# A three-helix minibinder on gamma-glutamylcyclotransferase: substitutions at the interface

The target is a bacterial gamma-glutamylcyclotransferase, possibly one domain of it. The site poses a mixed chemical problem. Greasy side chains such as Ile10, Ile14, Phe30 and Val138 form a surface that wants to be buried, while Lys7, Lys8, Arg91, Arg123 and Arg128 put positive charge around it. A binder has to cover the first without leaving the second unanswered.

The binder is an 84-residue minibinder of three helices. All structures here are computed models, and whether each change helps or hurts binding is likewise a computational prediction that no experiment has confirmed.

Target sequence: MEDLNKKKDIVGNIVNNLDNSGLSEVEKAFIQIYKPENYLIVYGTLAPGASNHSVVKHIQGKWEEGVVRGKLEKLGWGAEMGFYGFKHTTREEQEIIKAYVLCSDELVNNWYNLDAFEGNEYRRILARYELDNGETGVGYIYAVNEEKL

Starting binder sequence: SKKEEEERKMMIKLMNRIIILVQELLDEIEESEEFSEEEKAEMAENAATLIKALRKLIKRAERGEKNLKVTLDNLKFVVYMLEN

Structure prediction before any mutation:
Amino acid sequence: MEDLNKKKDIVGNIVNNLDNSGLSEVEKAFIQIYKPENYLIVYGTLAPGASNHSVVKHIQGKWEEGVVRGKLEKLGWGAEMGFYGFKHTTREEQEIIKAYVLCSDELVNNWYNLDAFEGNEYRRILARYELDNGETGVGYIYAVNEEKL
Amino acid sequence: SKKEEEERKMMIKLMNRIIILVQELLDEIEESEEFSEEEKAEMAENAATLIKALRKLIKRAERGEKNLKVTLDNLKFVVYMLEN
Repeated sequence: MEDLNKKKDIVGNIVNNLDNSGLSEVEKAFIQIYKPENYLIVYGTLAPGASNHSVVKHIQGKWEEGVVRGKLEKLGWGAEMGFYGFKHTTREEQEIIKAYVLCSDELVNNWYNLDAFEGNEYRRILARYELDNGETGVGYIYAVNEEKL
Repeated sequence: SKKEEEERKMMIKLMNRIIILVQELLDEIEESEEFSEEEKAEMAENAATLIKALRKLIKRAERGEKNLKVTLDNLKFVVYMLEN
């Protein structure tokens, strides 16, 4: 019921954002529904208690625990073993990946700095999160930048 | 190149999958008692518009056109959201 209404809204917003019969503005449709600019999804060293958490520690907000569904792939050469990144997959190939979500109105002022920290080996994309409390939503995640292989 | 051909095939596969998911969604909405006749008509119009846009993109991809202005990641995300 609620799922059907959400999906109807997704289709309608995609249509409202078509550009010359194209899908170049599909991200905008999801931005209008979910406000992903206020949600950072983390699965690696930026997480609470992890080695690079200090990069995001100054951002005021609430951290929640959850998962994302997809796949982790190694980045770079064998000498850089241990670097990995998120990738969307088909439903059949999905794995459950532990994640943390920062909900914050201040993220909009920090995306530049986060993009610079993550560098060109990652790309910021939309992803669906599922919180441990059962809530779901859409935020941004740093995923494999396949053009930098 | 072989990588470009595989990406093109995957994009076409995903766009065709979206068409199927939208058609199935419309059928479910039309049979539901939770939506008004106005909402059902609006969904039917939106479904037709989106399917038409996807079919145009599929034909452009089949012709080997580059720079379709939609990414593989975005197509995967749309499929993911409509399936779940």

## Alanine 47 to glycine

With alanine 47 to glycine, this binder is predicted to grip the target about as well as the starting design, which remains the current lead. Residue 47 is on the binder's helix 2, where alanine only grazes target Val11. Glycine does the same, and binder Leu50 now reaches Val11 too. So small a change in size at the edge of the contact probably matters little.

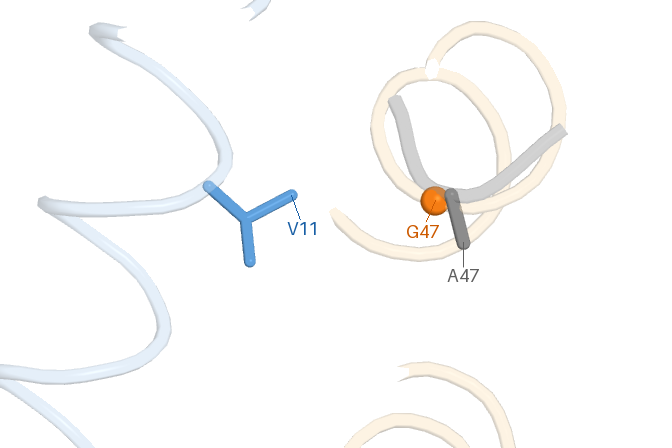
Alanine 47 to glycine near target Val11, with the old side chain in gray, the new residue in orange and the target in blue. Throughout, dashed lines are the polar contacts of just the one model drawn; a bond that most other predictions lack is treated as absent in the text.

## Lysine 69 to glycine

The lysine 69 to glycine mutant is modelled as engaging the target more strongly than the current lead, and it becomes the new lead. This loop lysine makes only slight contact with target Leu23 and Ser24; glycine keeps a light touch on Ser24, and binder Leu54 now packs against Leu23. The long charged chain was probably contributing little beside these uncharged residues.

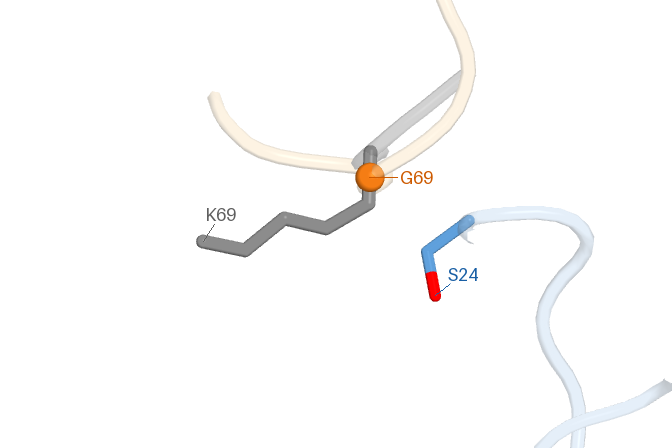
Lysine 69 to glycine near target Ser24.

## Valine 70 to tryptophan

Against the target, the valine 70 to tryptophan mutant is predicted to perform worse than the current lead, which is kept. Valine 70, in the loop before helix 3, rests on target Leu23. Tryptophan leaves Leu23 for Ile14 and Val26. Binder Leu54 and Leu57 also lose Leu23, and Val78 trades Phe30 for Val26. The likely reason is size: the large ring displaces good neighboring contacts.

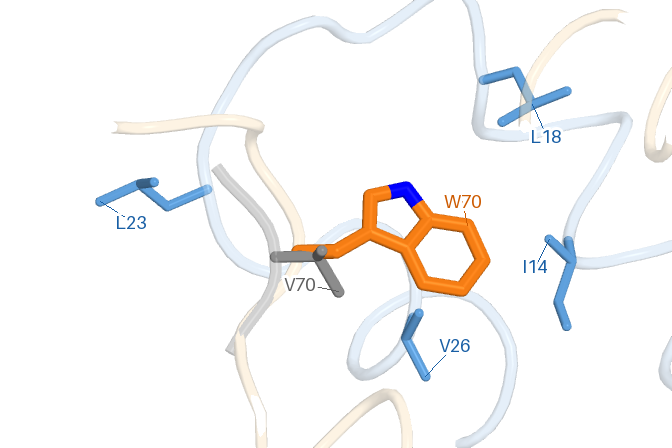
Valine 70 to tryptophan among target Ile14, Leu18, Leu23 and Val26.

## Asparagine 46 to glutamine, phenylalanine 77 to aspartate, tyrosine 80 to aspartate

Following these substitutions, binding is predicted to be greatly reduced, and the current lead stands. In that lead, Asn46 on helix 2 packs against target Val15. On helix 3, Phe77 is buried against Phe30, His88, Leu126, Ala127 and Val138, and Tyr80 lies on Arg69 and Arg128. The mutant's own placement is too uncertain to read new contacts from. A charged aspartate in the greasy pocket of Phe77 is a plausible cause, but the substitutions are not separated.

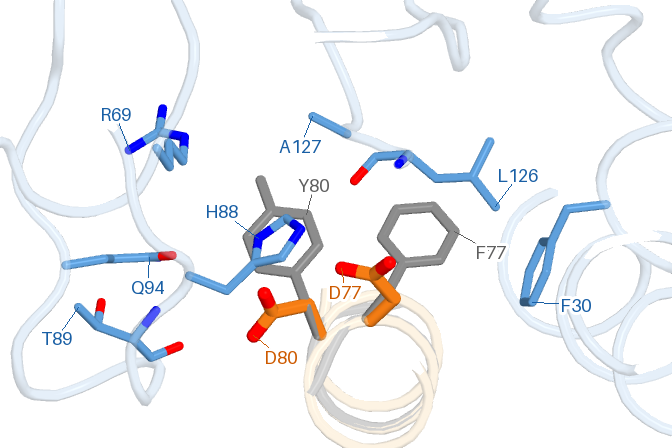
Phenylalanine 77 to aspartate and tyrosine 80 to aspartate, laid onto the earlier design's pose, with target Phe30, Arg69, His88, Gln94 and Leu126 among the residues drawn.

## Glutamate 30 to methionine, threonine 49 to isoleucine, tyrosine 80 to aspartate

This triple substitution is predicted to enhance affinity for the target, and the mutant becomes the current lead. Residue 30, on helix 1, has no steady target contact before or after. Residue 49, on helix 2, stays packed on Val15. Aspartate 80 gives up Arg69 and Arg128 and hydrogen bonds to Gln94. Elsewhere, Asn74 gains a hydrogen bond to Glu27 and the Lys76 side chain gains one to the backbone of His88, while Leu54 loses Leu23 and Val78 loses Ile14. The added polar pairing may explain the gain, though no single substitution can be credited. Aspartate 80 is evidently tolerated in this setting, which shifts suspicion for the previous loss toward residues 46 and 77.

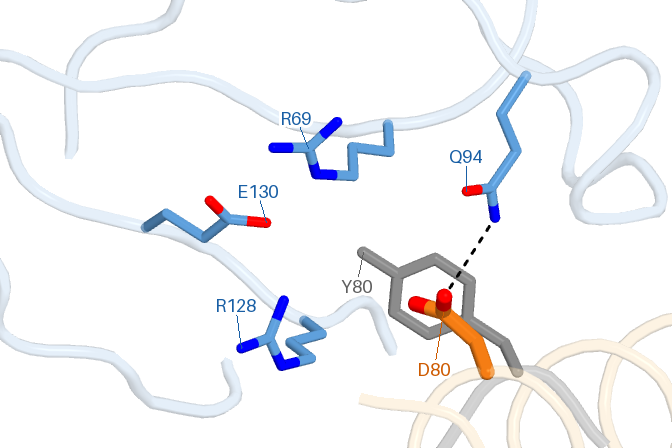
Tyrosine 80 to aspartate near target Arg69, Gln94, Arg128 and Glu130.

## Alanine 47 to arginine, glycine 69 to leucine, glutamate 83 to aspartate

With these substitutions, this binder is expected to grip the target about as well as the current lead, which is retained. Arginine 47 has no steady target contact. Leucine 69 packs on Ser21 and Ser24, and binder Val22 gains Val11. On helix 3, aspartate 83 preserves both the salt bridge and the backbone hydrogen bond to target Arg91. Keeping the negative charge there probably helps the mutant hold level.

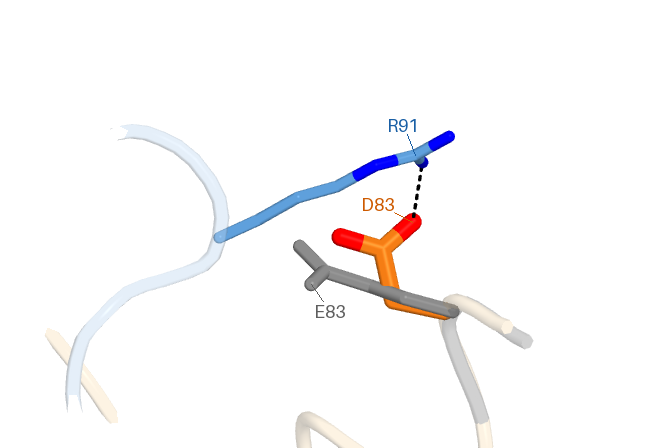
Glutamate 83 to aspartate at target Arg91.

## Asparagine 46 to leucine

The asparagine 46 to leucine mutant is predicted to engage the target far less strongly than the current lead, which stays in place. Leucine keeps Val15 and adds Gly12, and new contacts appear elsewhere, including a salt bridge from binder Glu42 to Lys8. However, Phe35 loses Lys8, Leu50 loses Ile14 and Asn74 loses Val26. The bulkier, nonpolar side chain may disturb how helix 2 sits, but the contacts do not fully account for so large a loss.

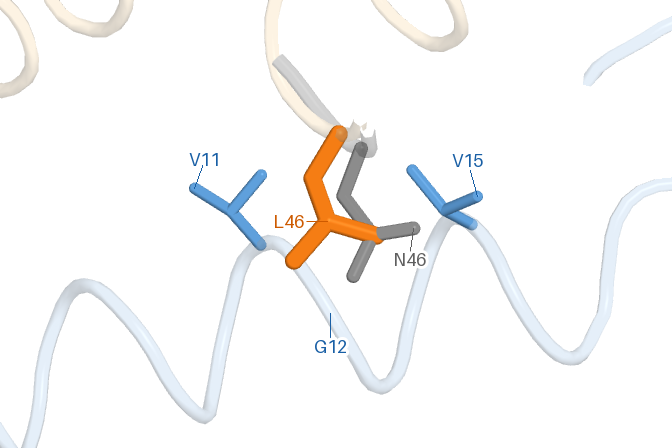
Asparagine 46 to leucine near target Val11, Gly12 and Val15.

## Valine 70 to isoleucine, lysine 76 to arginine, glutamate 83 to glutamine

Against the target, this mutant is predicted to perform worse than the current lead, which is unchanged. Isoleucine 70 keeps Leu23 and adds Val26. Arginine 76 still packs on His88 and forms a salt bridge with Glu146, but sits close to the like-charged Lys87 and loses the hydrogen bond to the His88 backbone. Glutamine 83 packs on Arg91 without the salt bridge or the backbone hydrogen bond. Lost charge pairing at Arg91 is a reasonable suspect, not an isolated cause.

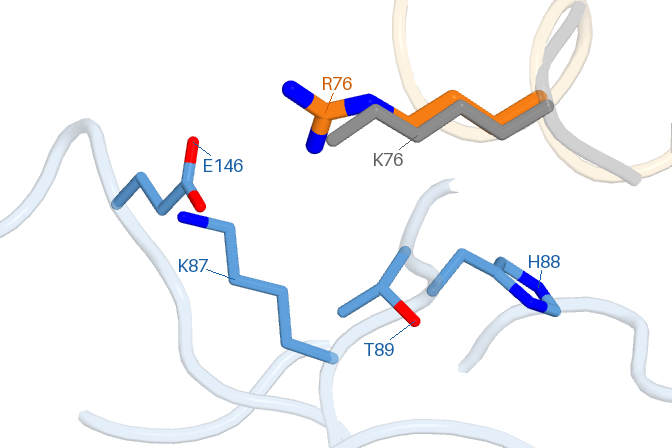
Lysine 76 to arginine near target Lys87, His88, Thr89 and Glu146.

## Glutamate 28 to methionine

Following glutamate 28 to methionine, binding is predicted to be essentially unaltered, and the current lead remains. Residue 28, on helix 1, packs on target Leu4 with either side chain. Binder Arg17 now lies near the like-charged Arg91, and the Glu83 backbone loses its hydrogen bond to Arg91. The preserved contact with Leu4 fits the level result.

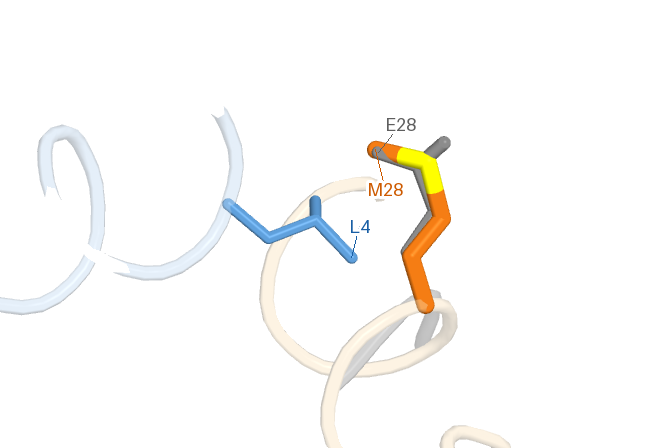
Glutamate 28 to methionine at target Leu4.

## Valine 70 to tryptophan, leucine 82 to aspartate, asparagine 84 to glutamine

This combination is predicted to reduce affinity for the target greatly, so the current lead is kept. In the lead, Val70 packs on Leu23, the Leu82 backbone hydrogen bonds to Lys7, and Asn84, at the binder's end, lightly touches Asp3, Lys7, Arg91 and Arg128. The mutant's placement is again too uncertain to compare contacts. Tryptophan 70 was unfavorable alone, yet the loss here is larger, so another substitution probably adds to it.

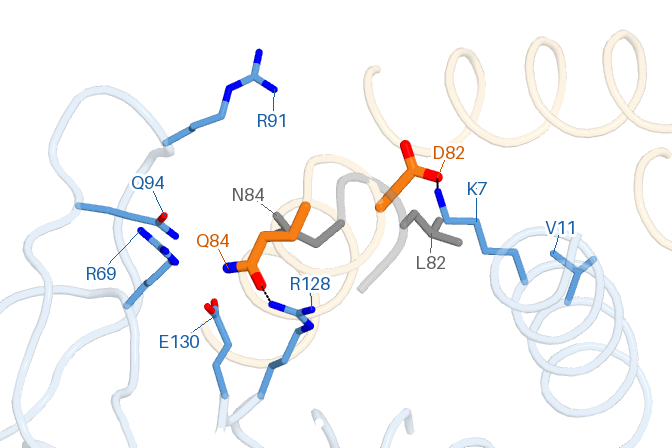
Leucine 82 to aspartate and asparagine 84 to glutamine, with target Lys7, Arg91, Gln94 and Arg128 among the residues drawn.

## Glutamate 28 to aspartate

With glutamate 28 to aspartate, this binder is predicted to grip the target about as well as the current lead, which is not replaced. The shorter acid still packs on Leu4. Alongside the methionine result, this suggests that neither charge nor exact length matters much at this position.

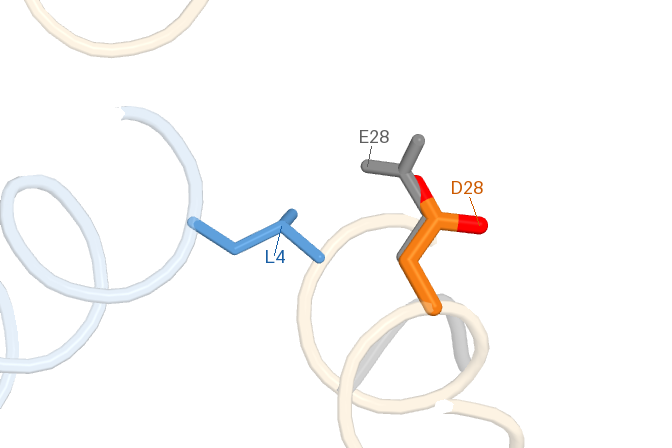
Glutamate 28 to aspartate at target Leu4.

## Leucine 50 to isoleucine, lysine 76 to asparagine, glutamate 83 to histidine

This mutant is modelled as engaging the target far less strongly than the current lead, which is retained. Isoleucine 50, on helix 2, keeps Ile14 and adds Val11 and Val15. Asparagine 76 packs on His88 and Thr89 but loses the hydrogen bond to the His88 backbone. Histidine 83 still hydrogen bonds to Arg91, without the salt bridge. Binder Arg60 and Asn74 also lose contacts, with Ser21 and Glu27. Losing the acid beside Arg91 may contribute; the shares cannot be divided.

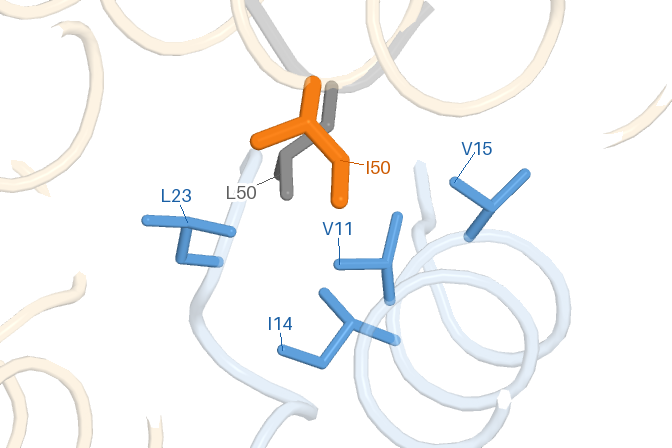
Leucine 50 to isoleucine among target Val11, Ile14, Val15 and Leu23.

## Glutamate 34 to arginine

Against the target, the glutamate 34 to arginine mutant is predicted to perform on par with the current lead, which stands. Glutamate 34, in the loop after helix 1, packs on target Met1; arginine only brushes Met1 and Glu2. Even a reversal of charge appears to matter little at this peripheral spot.

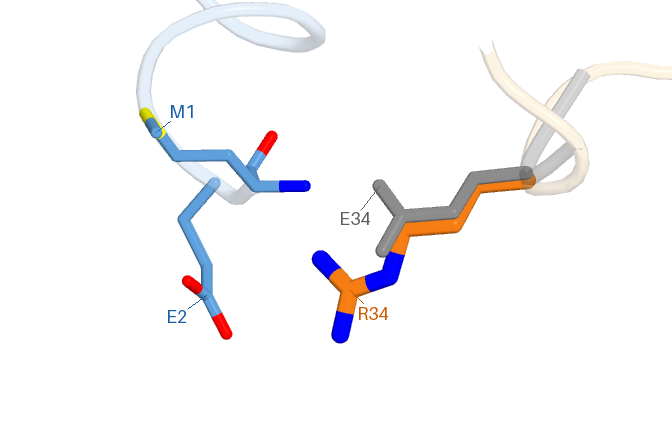
Glutamate 34 to arginine near target Met1 and Glu2.

## Lysine 76 to tyrosine

Following lysine 76 to tyrosine, binding is predicted to be enhanced, and this mutant becomes the current lead. Lysine packs on His88 and hydrogen bonds to its backbone. Tyrosine gives up that bond but packs across His88, Thr89 and Thr90. Aspartate 80 regains contact with Arg128, while Phe77 loses His88. The broad aromatic ring probably covers this loop better than a slender charged chain.

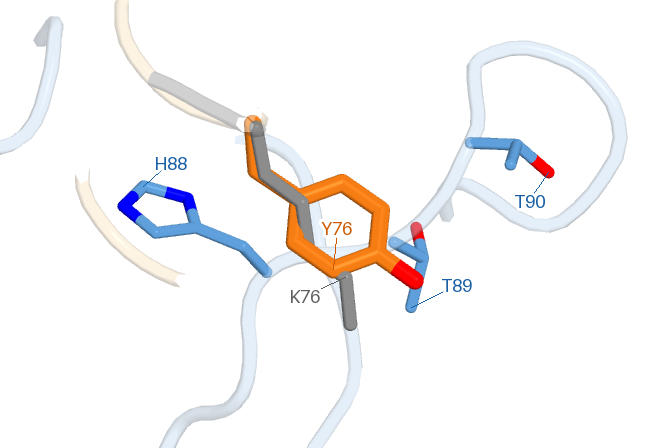
Lysine 76 to tyrosine against target His88, Thr89 and Thr90.

## Leucine 25 to methionine

The leucine 25 to methionine substitution is predicted to be neutral for affinity, and the current lead is kept. Residue 25, on helix 1, packs on Lys7; methionine adds Leu4, as does binder Ile29. The Glu83 backbone loses its hydrogen bond to Arg91. Both side chains are nonpolar and similar in size, which fits the small effect.

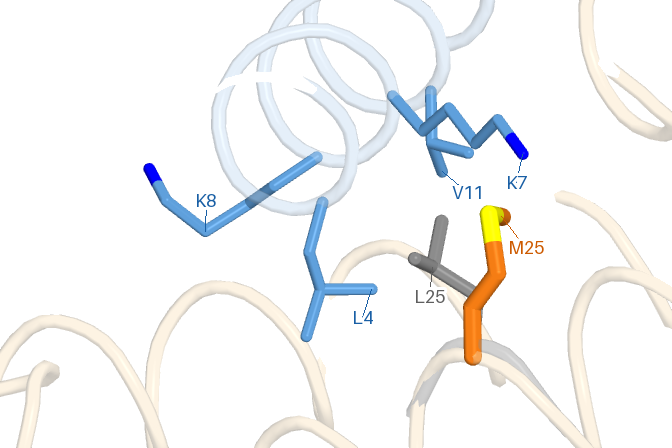
Leucine 25 to methionine near target Leu4, Lys7, Lys8 and Val11.

## Isoleucine 49 to aspartate, tyrosine 76 to lysine, asparagine 84 to glutamine

With these substitutions, this binder is predicted to grip the target much worse than the current lead, which remains. Aspartate 49 still touches Val15, but as a charged group against a greasy one. Lysine 76 keeps His88 and loses Thr89 and Thr90. Glutamine 84 exchanges a hydrogen bond to Arg91 for bonds to Lys7 and Arg128. Returning residue 76 to lysine should cost something, given the tyrosine result; the charge at 49 may add to it.

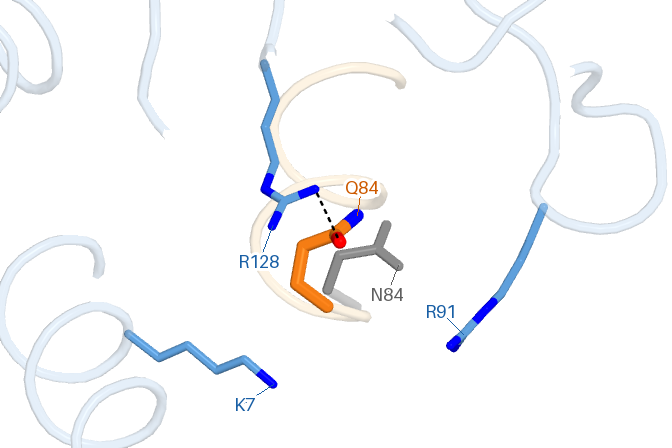
Asparagine 84 to glutamine near target Lys7, Arg91 and Arg128.

## The final design

The overall best is the lysine 76 to tyrosine mutant, which also carries glycine 69, methionine 30, isoleucine 49 and aspartate 80. It is predicted to bind far better than the starting design.

Final binder sequence: SKKEEEERKMMIKLMNRIIILVQELLDEIMESEEFSEEEKAEMAENAAILIKALRKLIKRAERGEKNLGVTLDNLYFVVDMLEN

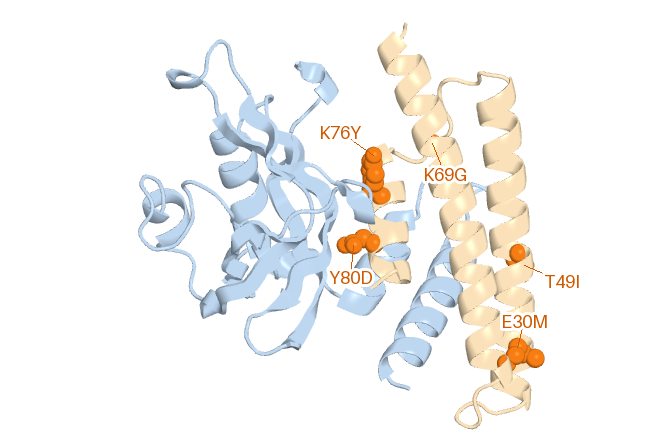
The whole final complex, with the target in pale blue, the binder in pale orange and the side chains that differ from the start as orange spheres.

## What this target wants from a binder

The predictions favor a helix 3 that pairs a greasy face with selected polar contacts. Phe77 and Met81 cover Phe30 and Val138, and a charge at 77 is suspect, though tested only in combination. Position 76 favors a broad aromatic over lysine. Aspartate at 80 suits the improved design, while an acid at 83 is the safer partner for Arg91: aspartate held level in combination, whereas mutants carrying glutamine or histidine there fell behind.

On helix 2, the predictions favor keeping Asn46, since leucine alone is costly, and a nonpolar residue at 49, with less certainty. In the loop, a compact valine at 70 is preferred to tryptophan, and glycine at 69 to lysine. Positions 25, 28, 34 and 47 look tolerant of the changes tried. Extra contacts alone are a poor guide: leucine 46 gains some and still loses badly.